# Substitutions in a minibinder against a DUF4276 family protein

The binder covered two adjoining surfaces of a DUF4276 family protein from Chloroflexota: strands near the N-terminus, and a largely hydrophobic helical face bordered by acidic residues.

Target sequence: MPRFVPCGSRETAYKDFCRAIESGETALLLVDAEELVTVPGPWQHLRSSDNWIPPRSTTDDHCHLMVQVMESWFLADTAALKSYFGQGFRERALPKDPQIERIPKRDVETRLEQATRGTSKGTYSEGKHSFEILAELDPAKVREKSPYAERLFSTLKKYCQP

Starting binder, 68 residues: RIRFFIDPSNARRALGLMLMIARYLIKIITRGESRRRRRRRIEDIREYIEDQEREYFGDPFEFDFEID

Predicted complex (target, then binder):
Amino acid sequence: MPRFVPCGSRETAYKDFCRAIESGETALLLVDAEELVTVPGPWQHLRSSDNWIPPRSTTDDHCHLMVQVMESWFLADTAALKSYFGQGFRERALPKDPQIERIPKRDVETRLEQATRGTSKGTYSEGKHSFEILAELDPAKVREKSPYAERLFSTLKKYCQP
Amino acid sequence: RIRFFIDPSNARRALGLMLMIARYLIKIITRGESRRRRRRRIEDIREYIEDQEREYFGDPFEFDFEID
Repeated sequence: MPRFVPCGSRETAYKDFCRAIESGETALLLVDAEELVTVPGPWQHLRSSDNWIPPRSTTDDHCHLMVQVMESWFLADTAALKSYFGQGFRERALPKDPQIERIPKRDVETRLEQATRGTSKGTYSEGKHSFEILAELDPAKVREKSPYAERLFSTLKKYCQP
Repeated sequence: RIRFFIDPSNARRALGLMLMIARYLIKIITRGESRRRRRRRIEDIREYIEDQEREYFGDPFEFDFEID
């Protein structure tokens, strides 16, 4: 039964995670990768991208990435997007690459705006739309398309089973 | 207990991620329960998170799932 700690920023999430580990708590970190992951593990990636290192006693199992950005996960479940945005949603505007982790963050953002700008809900905005999309997004579909999502959900399953 | 630190660019993203993860975990934890009871637990957590989203604008908070 995890306790969720929404943080004000990427840097705050890292610093508070480190503080929790140093105080002896068991903790997980979840952040956007922000770019393609070309190295074997998430800490090595964040060292390169953010100059972050794991606190002592921390392994790759404590660190998780949304690759390349949270909105990449939406591309795994376009049925959820179509259902949410309704008439005017342009599925053909979305990236075609089935390997969603390869799609650059900028492309995900641009194509999502293009796919949604004709809908009555308006152009995708994280602040307006993300909660309702995530409320219906299918974790199984995301796990199929994103190895890093599979890592995350498998780790969560392990911690929720005694 | 385990703490899960999420990078939210805003509160709705963070709460949405919490709900998606909670829906996944509830299905795992309640595997031996009836389908009706499991659906009720998911609806209760969704309602709680939606209430937090309405009242919460940018302040950090901690959210626990307690499953009997």

The binder's strand paired with target R3–C7 and T26–L30, while its first helix lay against target M70, W73, F131 and L156. All structures and outcomes here came from prediction, not measurement. Each round was compared with the baseline, the best design up to then.

## Round 1: F65G

Binder F65, in the C-terminal loop, rested against target F4. The F65G variant's predicted grip neither tightened nor loosened, and the baseline stood. Glycine made no lasting contact, suggesting that the ring was dispensable.

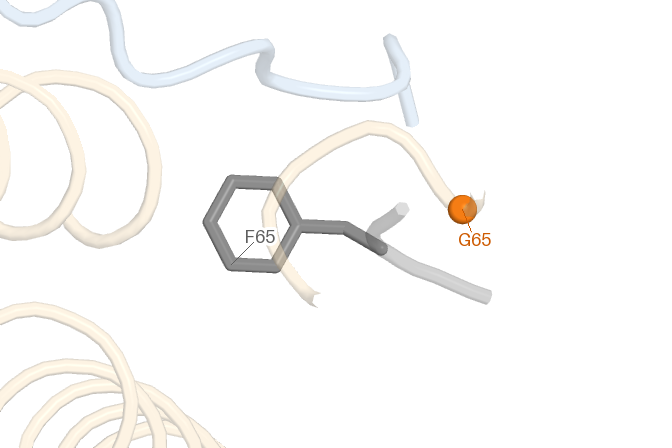
F65G, with the old binder overlaid on the new pose (old side chain gray, new orange; target residues, blue elsewhere, were too distant to draw). Dashes in these pictures mark polar contacts in a single prediction; the text goes by what most predictions agree on, which may be fewer bonds.

## Round 2: F61V

Binder F61, in the same loop, touched target P6. The F61V model looked like neither a better nor a worse binder and was not kept. Valine only grazed P6, so that contact probably mattered little.

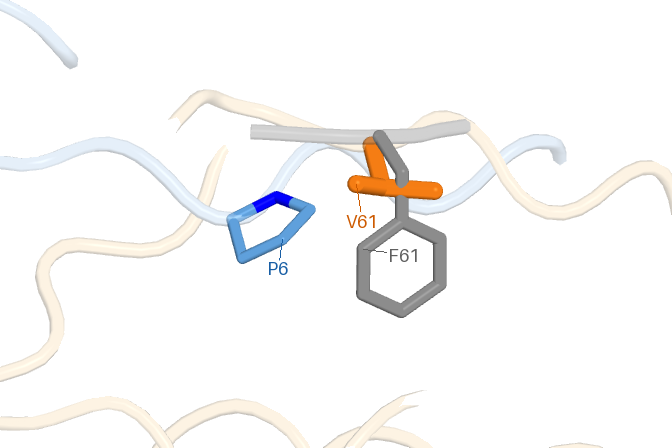
F61V beside target P6.

## Round 3: I29F

Binder I29, late in the first helix, touched target M1. I29F yielded a tighter predicted binder and became the baseline. The larger side chain reached target K157, C160, Q161 and P162, probably helping by covering the target's C-terminal end.

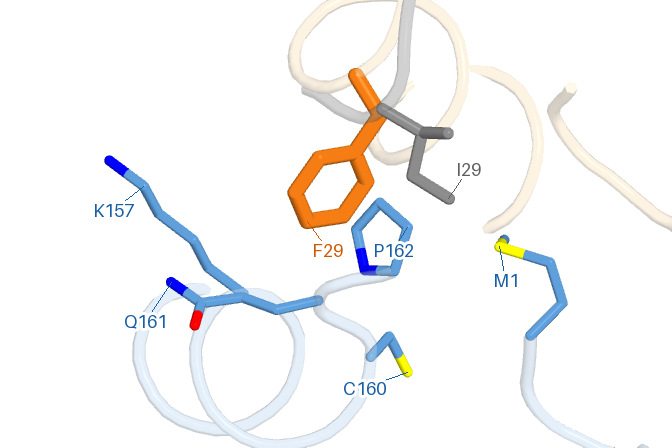
I29F with target M1, K157 and C160–P162.

## Round 4: F65T

Binder F65 now lay against target M1 and F4. With F65T, the design was predicted to bind as before, leaving the baseline unchanged. Threonine, like glycine, found no steady partner, again implying little need for the ring.

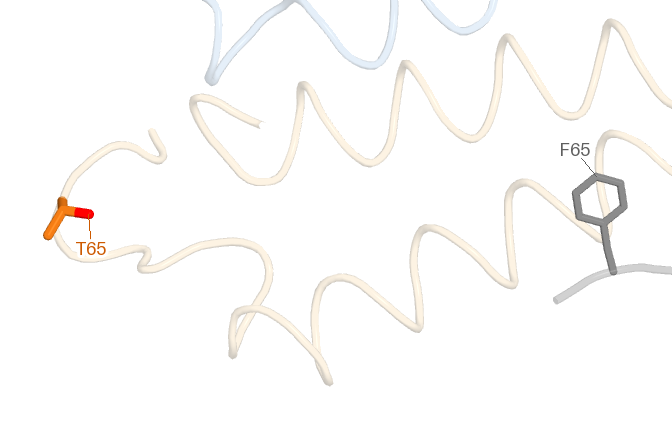
F65T, with the old binder overlaid on the new pose.

## Round 5: M20L+Y24F

In the binder's first helix, M20 touched target W73, L137, P139, V142 and F153. Binder Y24 touched target P139 and F153, hydrogen-bonding to the latter's backbone. The modelled grip stayed about the same, and neither substitution was kept. Leucine retained all but V142; phenylalanine lost the hydrogen bond but reached target R143. Similar hydrophobic coverage apparently sufficed.

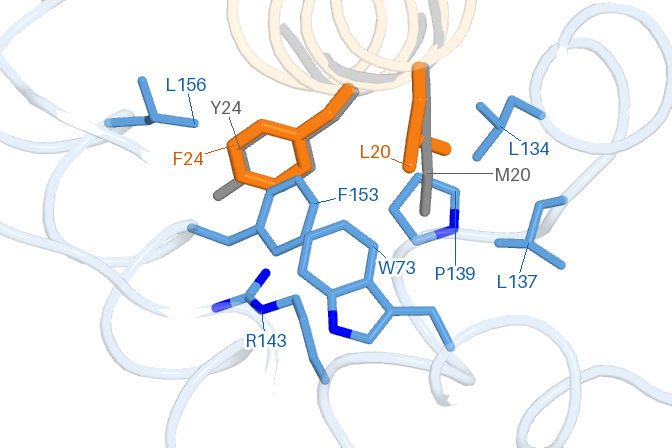
M20L+Y24F with target W73, L137, P139, R143 and F153.

## Round 6: R13K+P60R

Binder R13, in the first helix, touched target M70 and formed salt bridges with D32 and E126. Binder loop residue P60 skimmed target V5 and P6. The variant looked like a better binder in prediction and became the baseline. Lysine bridged target E71 and E126 while retaining M70, and arginine bridged target D16. Better charge pairing was a plausible cause, though neither substitution was tested alone.

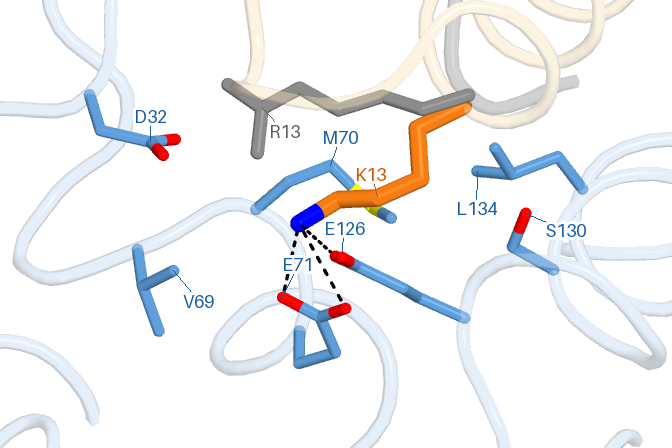
R13K with target D32, M70, E71 and E126.

## Round 7: F5S+R60P

Binder strand residue F5 contacted target V5, C7, D16, F17, A20 and A27, while binder R60 bridged D16. F5S+R60P yielded a looser predicted binder and was dropped. Serine preserved the strand pairing, touched F17 and hydrogen-bonded to D16, but covered much less surface; proline lost the salt bridge. Either loss could have been responsible.

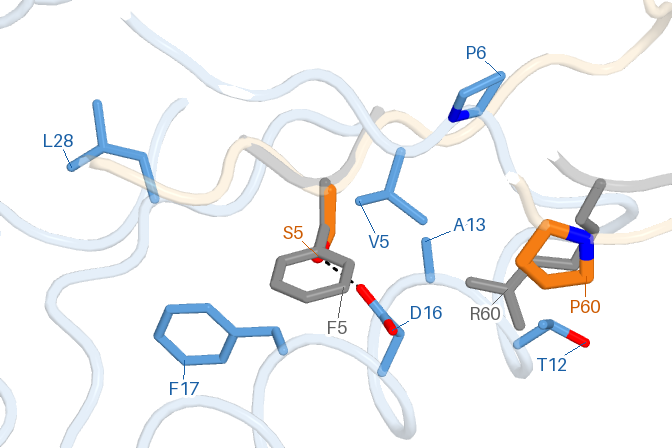
F5S+R60P with target V5, P6, D16 and F17.

## Round 8: P8F+R12M+F61L

Binder loop residue P8 touched target M70 and M66, first-helix R12 met target G127 and F131, and binder F61 met target P6. With these substitutions, the design was predicted to bind far more loosely, and the baseline stood. Binder F8 made a backbone hydrogen bond to target C7, binder M12 retained only F131, and binder L61 disengaged. Binder L17 also lost target M66 and M70. Since position 61 had tolerated valine, the other substitutions seemed likelier causes.

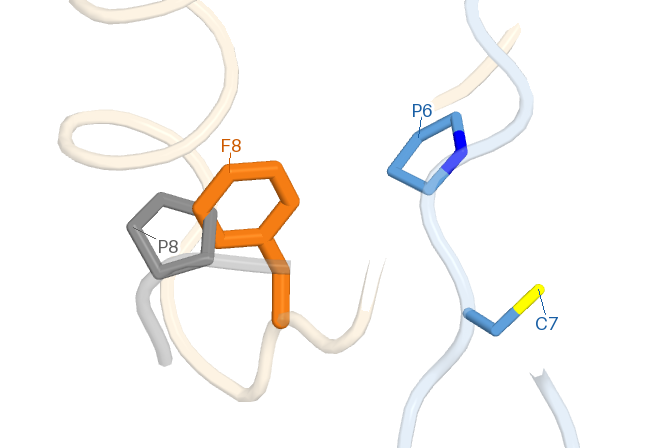
P8F near target P6 and C7, with the old binder overlaid on the new pose.

## Round 9: L19N+F65D

Binder L19, in the first helix, lay against target F131 and A135; binder F65 touched target M1 and F4. The variant's computed grip loosened greatly, and it was discarded. Asparagine scarcely reached leucine's partners, and aspartate had no stable contact. Earlier tolerance at position 65 pointed toward lost hydrophobic packing at 19, although the added negative charge could also have hurt.

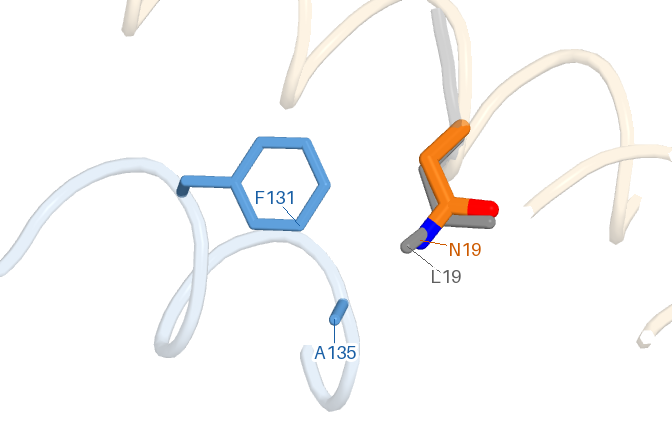
L19N with target F131 and A135.

## Round 10: I21Y

Binder I21, in the first helix, sat against target F4 and L156. The I21Y model looked like a far worse binder and was set aside. Tyrosine added target P2 and F153, but the binder lost a backbone hydrogen bond to target T26 and a salt bridge to target R3. The bulky ring may have displaced its surroundings.

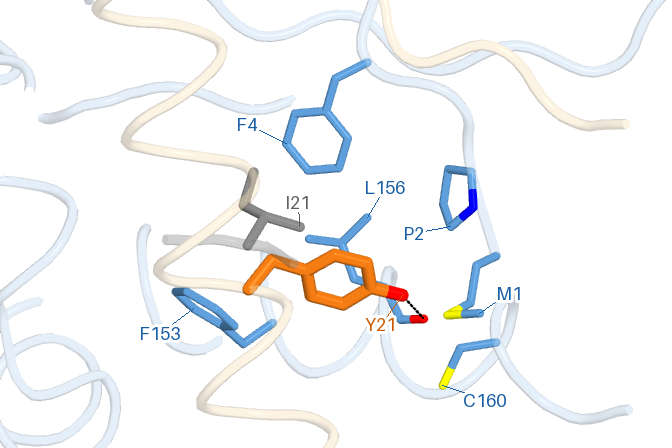
I21Y with target P2, F4, F153 and L156.

## Round 11: A14I+E62M

Binder A14, in the first helix, touched target P6; binder loop residue E62 touched target V5 and bridged target R3. The pair yielded a much looser predicted binder and was dropped. Isoleucine still met P6, methionine disengaged, and binder I6 lost its backbone bonds to target V5 and C7. Crowding beside the strand, the missing salt bridge, or both could explain this.

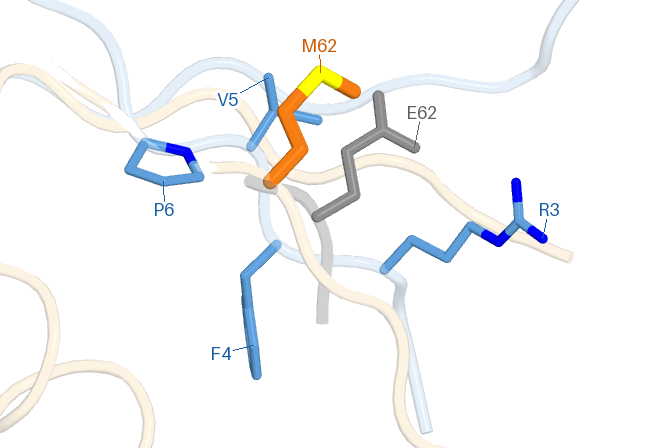
E62M with target R3–P6.

## Round 12: F4L+I6L+R23K

Binder strand residues F4 and I6 both touched target F4 and L30, the former also reaching target L28, L152 and L156. Binder R23, in the first helix, hydrogen-bonded to the backbone of target L134, A135 and L137. With these substitutions, predicted binding remained as before, and the baseline stood. The leucines touched less but kept the strand pairing, and lysine retained the A135 and L137 bonds, which apparently sufficed.

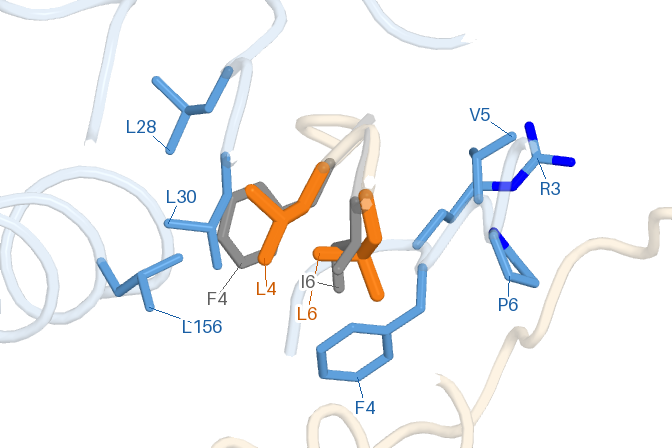
F4L+I6L with target R3–P6, L28 and L30.

## Round 13: K13V+D64G

Binder K13 bridged target E71 and E126, and binder loop residue D64 bridged target R3. The variant's predicted grip loosened sharply, and it was discarded. Valine still touched target M70 and E126, but glycine made no steady contact. The vanished salt bridges probably mattered, though their contributions could not be separated.

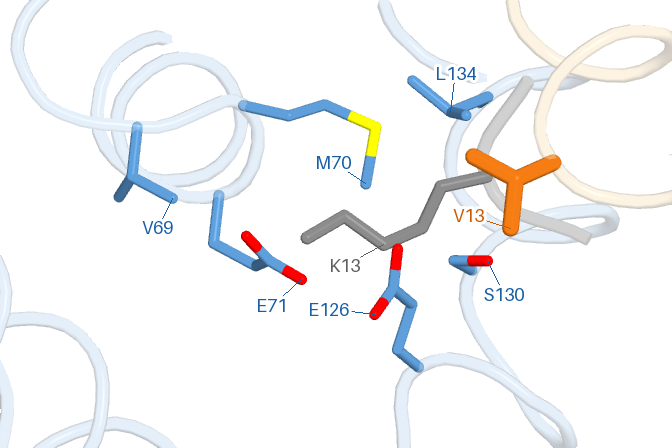
K13V with target M70, E71 and E126.

## Round 14: L15I+L19F+R23V

Along the binder's first helix, L15 and L19 touched target F131, while binder R23 hydrogen-bonded to the backbone around target A135. The modelled variant looked neither better nor worse than the baseline, which stayed. Isoleucine and phenylalanine maintained the hydrophobic contacts, whereas valine disengaged. Arginine's bonds seemed dispensable, unless the other changes compensated.

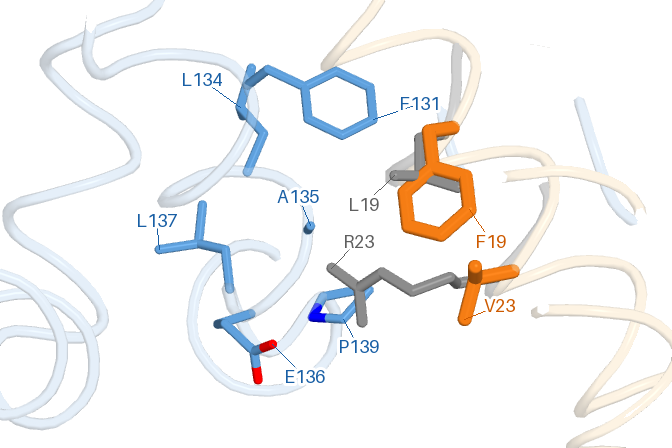
L19F+R23V with target F131 and L134–L137.

## Round 15: L15R+G16I+D64E

Binder L15 touched target F131, neighbouring G16 brushed target F131 and L134, and binder D64 bridged target R3. The combination yielded a far looser predicted binder and was dropped. Its placement was too uncertain for contacts to explain the result. Added charge or bulk against the hydrophobic face remained only a guess.

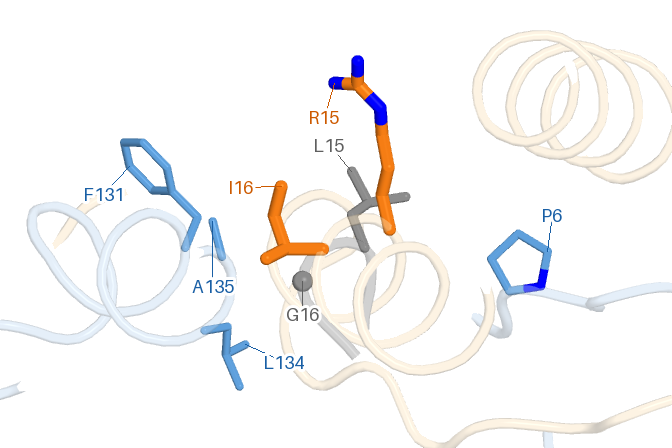
L15R+G16I with target P6, F131, L134 and A135.

## Round 16: I45F+D59E+F61G

Binder I45, in the second helix, and loop residue D59 had no steady target contacts; binder F61 touched target P6. With these substitutions, the design was predicted to bind more tightly and became the baseline. Binder F45 reached target F4, glutamate stayed unengaged, and glycine only skimmed the surface. Binder F63 took up target P6, while binder R1 and F65 gained hydrogen bonds to the backbone of target P2. The aromatic contact or a resettled loop may have helped, but no substitution was isolated.

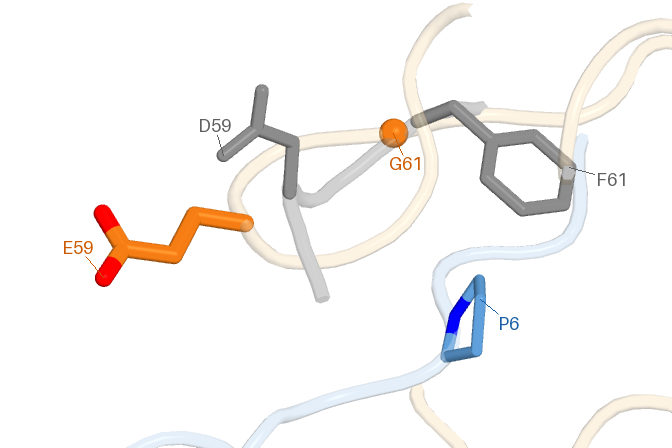
D59E+F61G with target P6.

## The resulting design

The best design carried R13K+I29F+I45F+D59E+P60R+F61G. It was predicted to bind far better than the start, with a confidently modelled interface.

Final sequence: RIRFFIDPSNARKALGLMLMIARYLIKIFTRGESRRRRRRRIEDFREYIEDQEREYFGERGEFDFEID

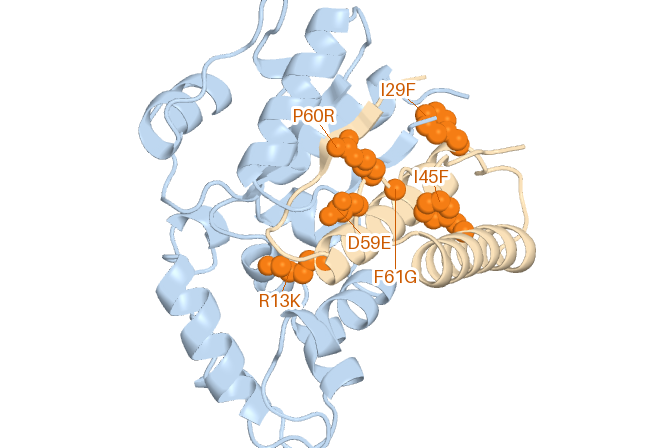
The final complex, with the target pale blue, the binder pale orange and substituted side chains as orange spheres.

## What the predictions favored

The favored designs paired binder positions 2–7 with the target's strands, keeping an aromatic at 5 and hydrophobic residues at 4 and 6. Their first helix presented hydrophobic side chains at 15, 17, 19, 20 and 21, with small residues at 14 and 16. Phenylalanine at 29, beside the target's C-terminus, was the only individually isolated gain. In combinations, the predictions favored lysine at 13 and arginine at 60 facing acidic target residues, and phenylalanine at 45 alongside glutamate at 59 and glycine at 61.

The rings at binder positions 61 and 65 appeared expendable. The predictions argued against tyrosine at 21 and, less certainly because substitutions came together, against replacing proline at 8, adding bulk at 14 or 16, placing polar residues at 5, 15 or 19, or removing the charges at 13, 62 and 64.